# Fitting a nanobody to an Aggregatibacter chaperone

A methionine sits on one strand of our target, a molecular chaperone from Aggregatibacter. Its flexible, sulfur-containing side chain can mold itself to many greasy partners, and a histidine and a phenylalanine share its patch of surface.

The target sequence: MQRICKTLFFMTALLPFGVMAKVSVTNPTIIATQQAGEPSAIFMELHNSDNQAVNLAMVQSSQPANLVLHGTQNGKMITTTGIEIPAKGNVQLKPGGLHIMVFDSAKVLRAGERFPLTLMFDNGEKVAVDAAIVGH

The binder is a nanobody, which starts as: QVQLVESGGGLVQAGGSLRLSCAASGSVSGIDLAGWYRQAPGKQRDFLAVIISDGDTRYADSVKGRFTISRDNAKNTAYLQMNSLKVEDTAVYYCAAIFDVNDLRTYWGQGTQVTVSS

In silico complex, binder last:
């Protein structure tokens, strides 16, 4: 029952009495680390199904770590007020581009485990994401 | 080491105003990014406002037109001017800042309580 509901959730836009998130996430990953506190990065694809642009303003995790939105310009990391996803558009968070930095992780990030995070948008929408920890 | 200290919270009636301050201590070169957030009991932390070094700002839709973020780099202080306060604005308010562009770490304050009574 639950396995079918989880599959249908990604194939159908329905939750009981819930509002379907307007931003969907594909291939959320975080890079494994060798020691606690080692910096890491989160990558994903963001798709906005709404007719209006939305701005990713903040990311947080229930797992203790410091998450920061970064851009890259000419090989340098830059701070940003957020990541805008155009109406009906897509944005990739990828190495060498826009990404989420992970600092001060309390635990070693082990490949094969999951890393929970919440994406928070200017419009008040919050999207729970369960990132796969992948090889270093 | 850098520390952030929020101040300016308190009890205010609905429709009133408060100005929150977030002062940085230690040897810092200025505020590269500052943000304000809040957390009501039993809820996740909410984003409110952010300002970066070039003066660009963004606001959560729920506070646009009522709240204004600003900073004073000479004092290494960020501010949140809150107007037209509502009971639902009651929360612990947190500031966050990035000071060292090479480090790009976010530093968090300990929070200040804002209570809006009807």
């Amino acid at each position: 029952m639950q396995r079918i509901c989880k599959t249908l959730f990604f194939m159908t836009a329905l939750l009981p009495f819930g509002v379907m998130a307007k931003v969907s996430v594909t291939n959320p990953t975080i890079i494994a680390t060798q020691q606690a506190g080692e910096p890491s990065a989160i990558f994903m694809e963001l798709h906005n199904s709404d007719n209006q642009a939305v701005n990713l303003a903040m990311v947080q995790s229930s797992q203790p770590a410091n998450l920061v939105l970064h851009g890259t310009q000419n090989g340098k990391m830059i701070t940003t007020t957020g990541i805008e996803i155009p109406a009906k558009g897509n944005v990739q968070l990828k190495p060498g581009g826009l990404h989420i930095m992970v600092f001060d992780s309390a635990k070693v990030l082990r490949a094969g485990e999951r890393f929970p995070l919440t994406l928070m948008f200017d419009n008040g929408e919050k999207v729970a994401v369960d990132a796969a920890i992948v090889g270093h | 080491q850098v520390q952030l200290v929020e101040s300016g919270g308190g009890l205010v009636q609905a429709g009133g105003s408060l100005r929150l301050s977030c002062a940085a201590s230690g040897s810092v070169s200025g505020i590269d990014l500052a943000g304000w957030y809040r957390q009501a009991p039993g809820k996740q932390r909410d984003f409110l406002a952010v300002i970066i070094s070039d003066g660009d700002t963004r606001y959560a839709d729920s506070v646009k037109g009522r709240f204004t973020i600003s900073r004073d780099n000479a004092k290494n202080t960020a501010y949140l001017q809150m107007n037209s306060l509502k009971v639902e604005d009651t929360a612990v308010y947190y500031c966050a800042a990035i000071f060292d562009v090479n480090d790009l770490r976010t530093y968090w304050g300990q929070g200040t309580q804002v209570t809006v009574s009807s």

All structures and binding effects here are computed predictions, and none is an experimental measurement. Residues are numbered sequentially along each chain, not by an antibody scheme. Mutations are always in the binder, whose variable loops are CDR1, CDR2 and CDR3.

## 1. Asp32 to alanine

The first mutant puts alanine in place of Asp32, a CDR1 residue that rests against the target's Thr79 and hydrogen-bonds to it. The predicted effect on binding, judged against the starting design, is a large reduction. No reliable pose emerges. Alanine cannot make that side-chain hydrogen bond, which may matter in the starting arrangement.

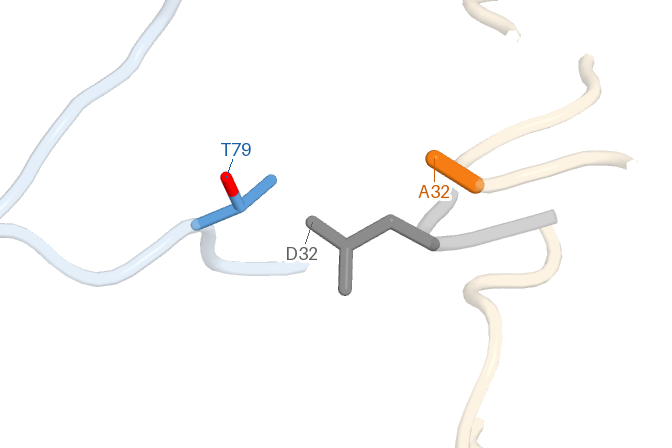
Alanine in place of Asp32 near target Thr79, with the old side chain gray, the new one orange and the target's residues blue. Each close-up shows one of several predicted models, with close polar atoms joined by dashes; some don't hold up in repeat predictions, and the text doesn't count them.

## 2. Leu33 to methionine

Next comes methionine in place of Leu33, which only grazes the target's Thr79 and Thr80. This mutant is expected to bind far less strongly, and its placement is uncertain. Such faint original contacts do not explain the loss.

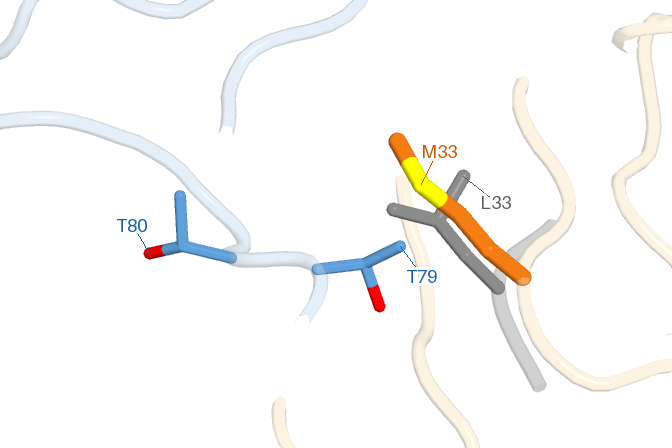
Methionine in place of Leu33, with target Thr79 and Thr80.

## 3. Leu104 to glycine

In CDR3, glycine goes in place of Leu104, which lies against the target's His70, Met77 and Phe103. With this mutation present, the binder's predicted hold stays about the same, so the starting design is kept.

Glycine just brushes the target's Asn66, Val68 and Phe103, and binder Arg58 loses its salt bridge to target Asp122. New contacts may compensate: the binder's Gln44 and Val101 meet the target's Lys126 and Thr79, respectively.

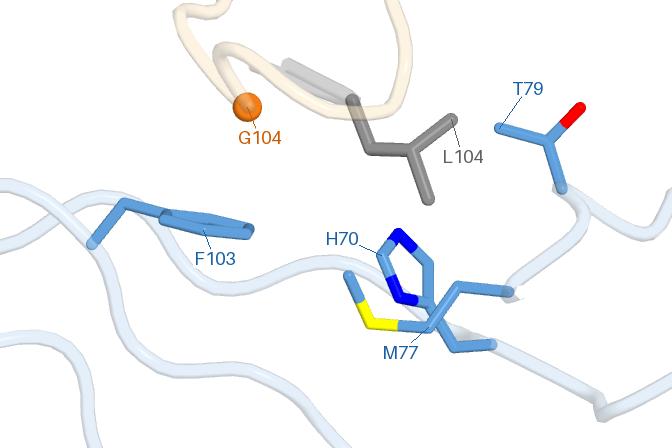
Glycine in place of Leu104, with target His70, Met77, Thr79 and Phe103.

## 4. Val50 to alanine, Asp103 to glycine

This mutant has alanine in place of Val50, a CDR2 residue leaning on target Thr81, and glycine in place of Asp103, a CDR3 residue skimming target Phe103. The computed effect is a steep drop in binding, with no dependable pose. Lost packing or a floppier CDR3 could be responsible.

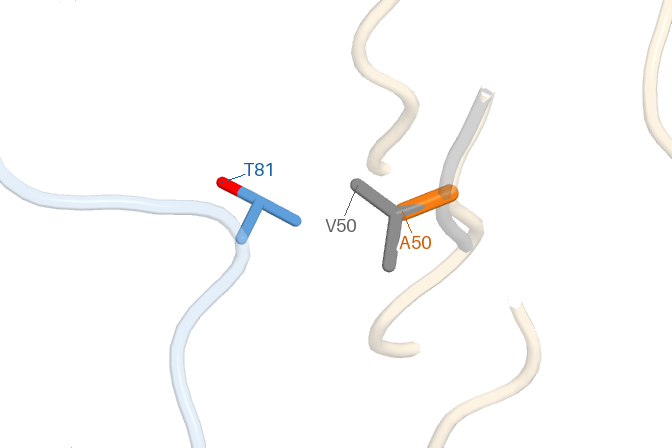
Alanine in place of Val50 near target Thr81, with the mutant laid onto the earlier design's pose.

## 5. Asp32 to alanine, Thr106 to leucine

Alanine in place of Asp32 returns, now with leucine in place of Thr106 in CDR3. The aspartate hydrogen-bonds to target Thr79, and the threonine has a backbone hydrogen bond with target Asn66. The mutant is predicted to bind more strongly and becomes the best design so far.

Leu106 settles against the target's Glu38 and Pro39, Ala32 grazes target Met77, and binder Asp61 leaves target Asp122. These changed partners suggest that the nanobody has shifted on the surface, which could explain why Ala32 is now tolerated. Since alanine alone does badly, leucine probably makes the difference, perhaps by matching proline's nonpolar ring, though it is never tested alone.

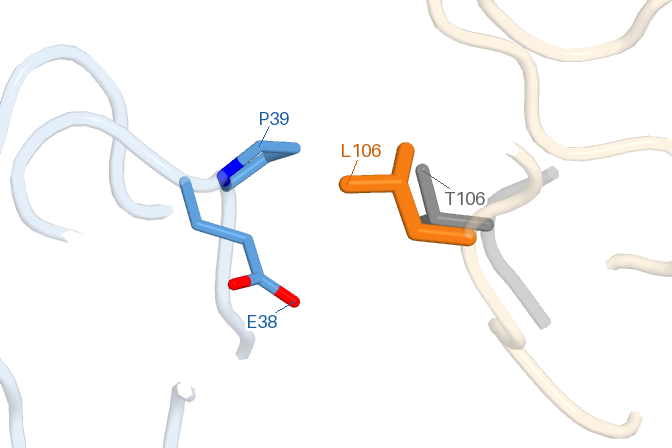
Leucine in place of Thr106 near target Glu38 and Pro39, with the old binder laid onto the new pose.

## 6. Arg58 to asparagine

In CDR2, asparagine goes in place of Arg58, which now lies against the target's Phe103. Provided asparagine is present, the binder's hold is expected to tighten, and the mutation is carried forward.

Asn58 keeps that contact and hydrogen-bonds to target Asn66. The binder's Ala32 and Ser53 also close onto target Met77, and its Val101 onto target Gly96. A shorter, neutral side chain may let the loops sit closer.

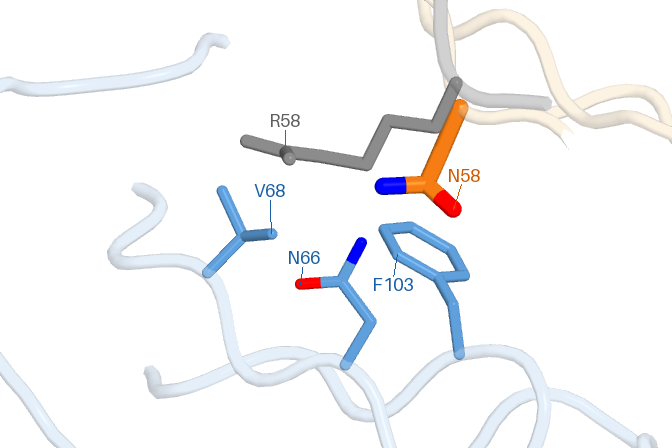
Asparagine in place of Arg58, with target Asn66, Val68 and Phe103.

## 7. Leu33 to isoleucine, Ile52 to leucine

Here isoleucine stands in place of Leu33, and leucine in place of Ile52. Leu33 now contacts the target's Pro39, Met77 and Phe103, while Ile52, in CDR2, meets its His70, Met77 and Ile78. Judged against the best design so far, the predicted effect is a large reduction in binding.

No trustworthy pose results. Both mutations preserve size and greasiness while moving a branch point, so shape probably matters at one or both positions.

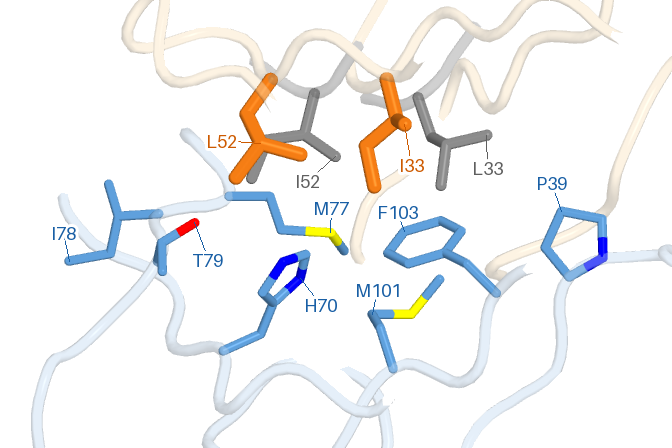
Isoleucine in place of Leu33 and leucine in place of Ile52, with target residues including Pro39, His70, Met77, Ile78 and Phe103.

## 8. Asp54 to proline, Asp103 to asparagine

This mutant pairs proline in place of Asp54 with asparagine in place of Asp103. Asp54, in CDR2, bonds backbone to backbone with the target's Met77, touches its Ile78 and hydrogen-bonds to its Thr79 backbone. Asp103 has a backbone hydrogen bond with target His136. The mutant probably binds far less strongly, according to the prediction.

Pro54 finds no steady contact, and Asn103 merely skims target Pro95. The binder's Ala32, Ile52 and Ser53 lose packing, although its Tyr37 reaches target Pro39. Proline restricts the backbone and lacks an amide hydrogen, making it a plausible but unproven culprit.

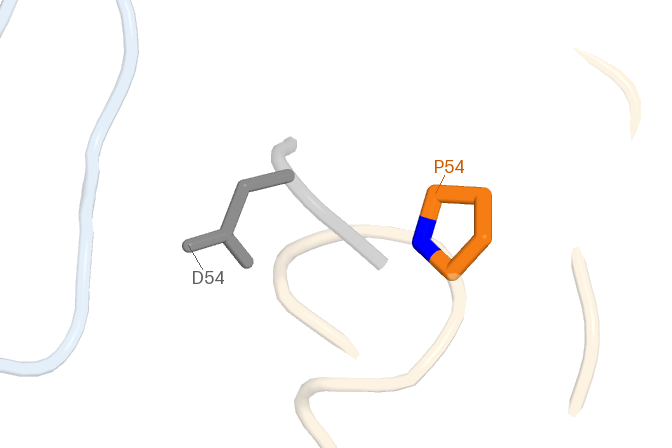
Proline in place of Asp54, with the old binder laid onto the new pose and no target residue close enough to draw.

## 9. Leu104 to glycine, revisited

Glycine again goes in place of Leu104, which now rests on the target's Phe43. With glycine present, the modelled hold loosens sharply, leaving no convincing pose. The same mutation is neutral in the starting design, so leucine's bulk or its less flexible backbone seems to matter more in the new arrangement.

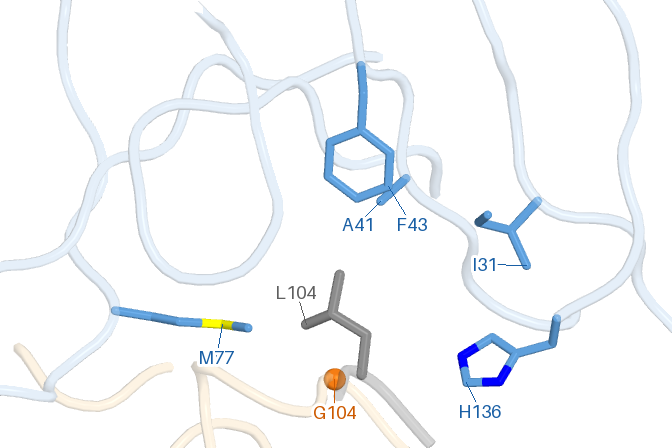
Glycine in place of Leu104, with target Ile31, Ala41, Phe43, Met77 and His136.

## 10. Leu33 to asparagine, Asp56 to phenylalanine

Asparagine in place of Leu33 comes with phenylalanine in place of Asp56. The leucine sits among the target's Pro39, Met77 and Phe103, and the CDR2 aspartate hydrogen-bonds to target Thr79. The computed effect on binding is a large reduction.

The pose is unresolved. A polar amide in a greasy patch and a lost hydrogen bond are both plausible costs, and this mutant cannot separate them.

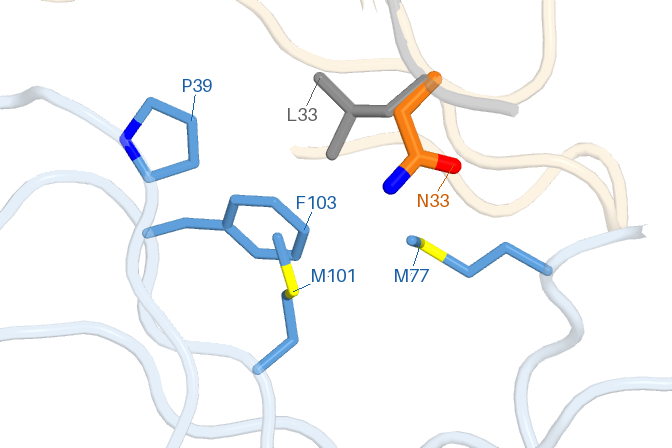
Asparagine in place of Leu33 near target Pro39, Met77, Met101 and Phe103, with the mutant laid onto the earlier design's pose.

## 11. Asn102 to arginine

Arginine goes in place of Asn102, a CDR3 residue in glancing contact with the target's Pro95 and Gly96. The mutant is expected to bind about as strongly and is not kept. Arg102 presses on target Gly96 while binder Ala32 slips off target Met77, possibly an even trade.

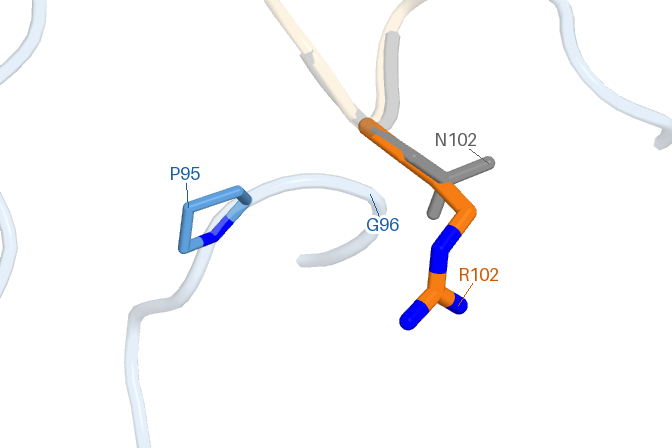
Arginine in place of Asn102, with target Pro95 and Gly96.

## 12. Val101 to threonine

Next is threonine in place of Val101. This CDR3 valine nestles among the target's Thr72, Gly75, Met77 and Gly96, bonding backbone to backbone with the last. Once threonine is present, the predicted hold loosens greatly.

No reliable pose remains. Threonine has nearly valine's shape but trades a methyl for a hydroxyl, which is probably costly to bury without a partner.

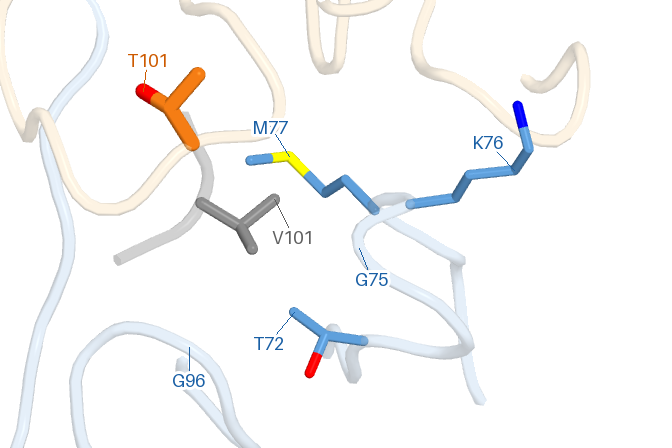
Threonine in place of Val101 near target Thr72, Gly75, Lys76, Met77 and Gly96, with the mutant laid onto the earlier design's pose.

## 13. Arg105 to lysine

Lysine goes in place of Arg105, which scarcely reaches the target's His136 from CDR3. The predicted effect is neutral, and the best design so far stands. Lysine makes the same faint contact, while binder Ala32 loses its packing against target Met77. Exchanging positive side chains at the fringe apparently matters little.

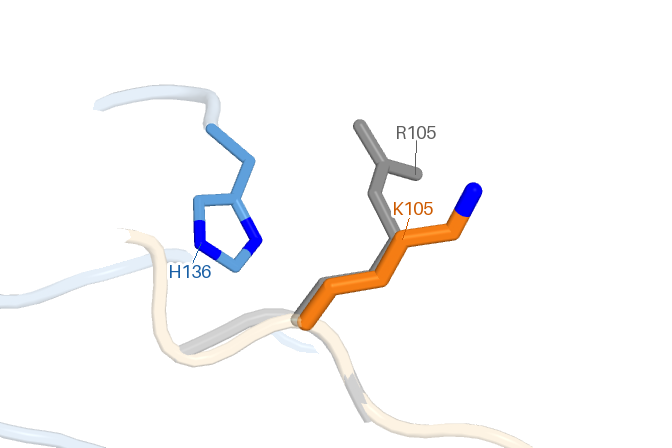
Lysine in place of Arg105, with target His136.

## 14. Asn102 to glutamine

This mutant carries glutamine in place of Asn102, which brushes the target's Pro95 and Gly96. It is predicted to bind about as strongly and is set aside. Like arginine, the longer amide rests on target Gly96, suggesting that this contact adds little.

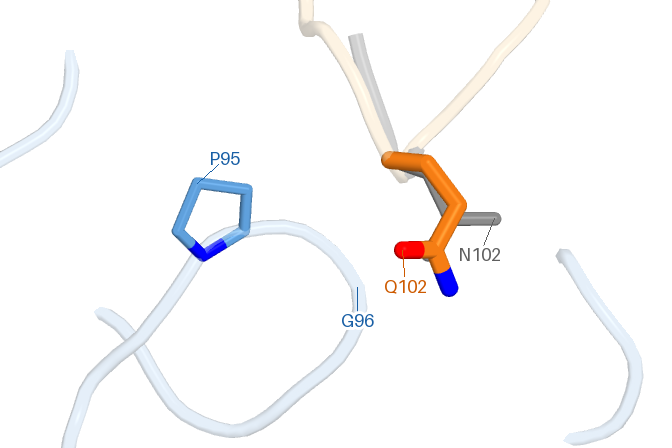
Glutamine in place of Asn102, with target Pro95 and Gly96.

## 15. Ser53 to asparagine, Val101 to isoleucine

Asparagine in place of Ser53 joins isoleucine in place of Val101. The CDR2 serine lies against the target's Lys76 and Met77 and hydrogen-bonds to the latter's backbone. The valine meets the target's Thr72, Gly75, Met77 and Gly96. Provided both mutations are present, the hold is expected to loosen.

Both new residues keep the old contacts, but target Met77 loses its packing with binder Ala32 and its backbone bond with binder Asp54. Extra bulk at either position may nudge CDR2 out of line.

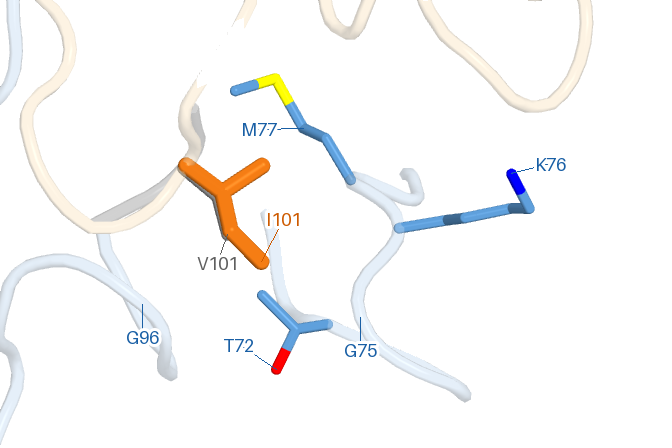
Isoleucine in place of Val101, with target Thr72, Gly75, Lys76, Met77 and Gly96.

## 16. Asn102 to leucine, Asp103 to glutamate

Here leucine goes in place of Asn102, which skims target Pro95 and Gly96, and glutamate in place of Asp103, which has a backbone hydrogen bond with target His136. The modelled effect on binding is a reduction.

Leu102 leans on target Gly96, but Glu103 only grazes target His136, and binder Leu33 parts from target Pro39. The lost bond and packing may outweigh the gain, though neither mutation can be singled out.

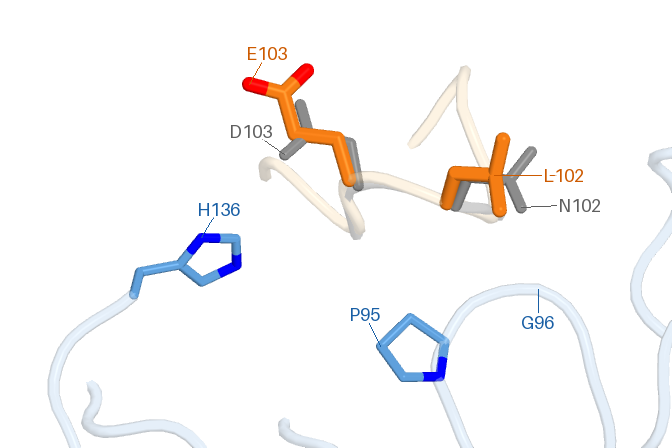
Leucine in place of Asn102 and glutamate in place of Asp103, with target Pro95, Gly96 and His136.

## 17. Asn102 to isoleucine, Arg105 to glutamine

This mutant has isoleucine in place of Asn102 and glutamine in place of Arg105. The asparagine lightly touches the target's Pro95 and Gly96, and the arginine its His136. The mutant is predicted to bind more strongly and becomes the best design so far.

The contacts do not explain why. Both new residues remain peripheral, and the binder even gives up Ala32's packing with target Met77, Leu104's with target Phe43, and Arg45's hydrogen bond to target Gln35. Either mutation, or both, could be responsible.

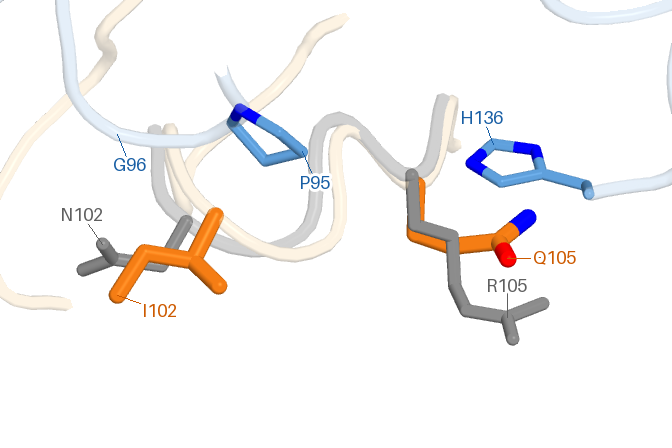
Isoleucine in place of Asn102 and glutamine in place of Arg105, with target Pro95, Gly96 and His136.

## 18. Ser53 to tyrosine

Tyrosine goes in place of Ser53, which sits against the target's Lys76 and Met77 and bonds to the methionine's backbone. With tyrosine present, the computed hold loosens dramatically.

Tyr53 keeps only the contact with target Lys76, and binder Leu33 loses target Pro39. Since the mutant carrying asparagine here also fares worse, space beside this strand is probably tight.

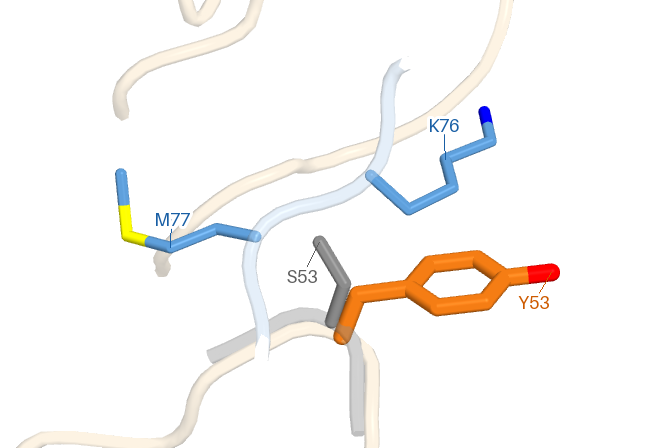
Tyrosine in place of Ser53, with target Lys76 and Met77.

## The resulting design

Mutant 17 is the best overall, carrying Ala32, Asn58, Ile102, Gln105 and Leu106. It is predicted to bind far better than the starting nanobody, and its interface is modelled with confidence.

Its sequence: QVQLVESGGGLVQAGGSLRLSCAASGSVSGIALAGWYRQAPGKQRDFLAVIISDGDTNYADSVKGRFTISRDNAKNTAYLQMNSLKVEDTAVYYCAAIFDVIDLQLYWGQGTQVTVSS

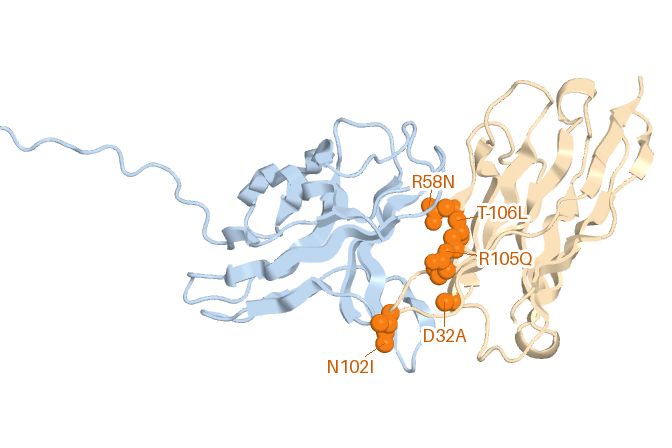
The whole final complex, with the target pale blue, the binder pale orange and the side chains that differ from the start as orange spheres.

## What this target wants

The predictions favor a close nonpolar fit around the target's Met77, supplied by the binder's Leu33, Ile52 and Val101. Alongside it, they favor short polar residues in CDR2: Ser53 and Asp54 bond to the backbone of that methionine's strand, and Asp56 bonds to target Thr79. In CDR3, Val101 and Asp103 add backbone hydrogen bonds with target Gly96 and His136.

Over the target's Phe103, the favored design places Leu33, Val50 and a compact, neutral Asn58. Against target Glu38 and Pro39 it places a greasy Leu106, with the framework's Tyr37 and Trp108 also meeting the glutamate. Binder positions 102 and 105 accept more variety, with isoleucine and glutamine the best predicted pair tried.

The predictions argue against a bulky residue at binder position 53, a polar one at 101 and, in this arrangement, glycine at 104. Paired mutants also suggest caution with proline at 54, altered branching at 33 or 52, a polar residue at 33, an aromatic one at 56, and replacing Asp103.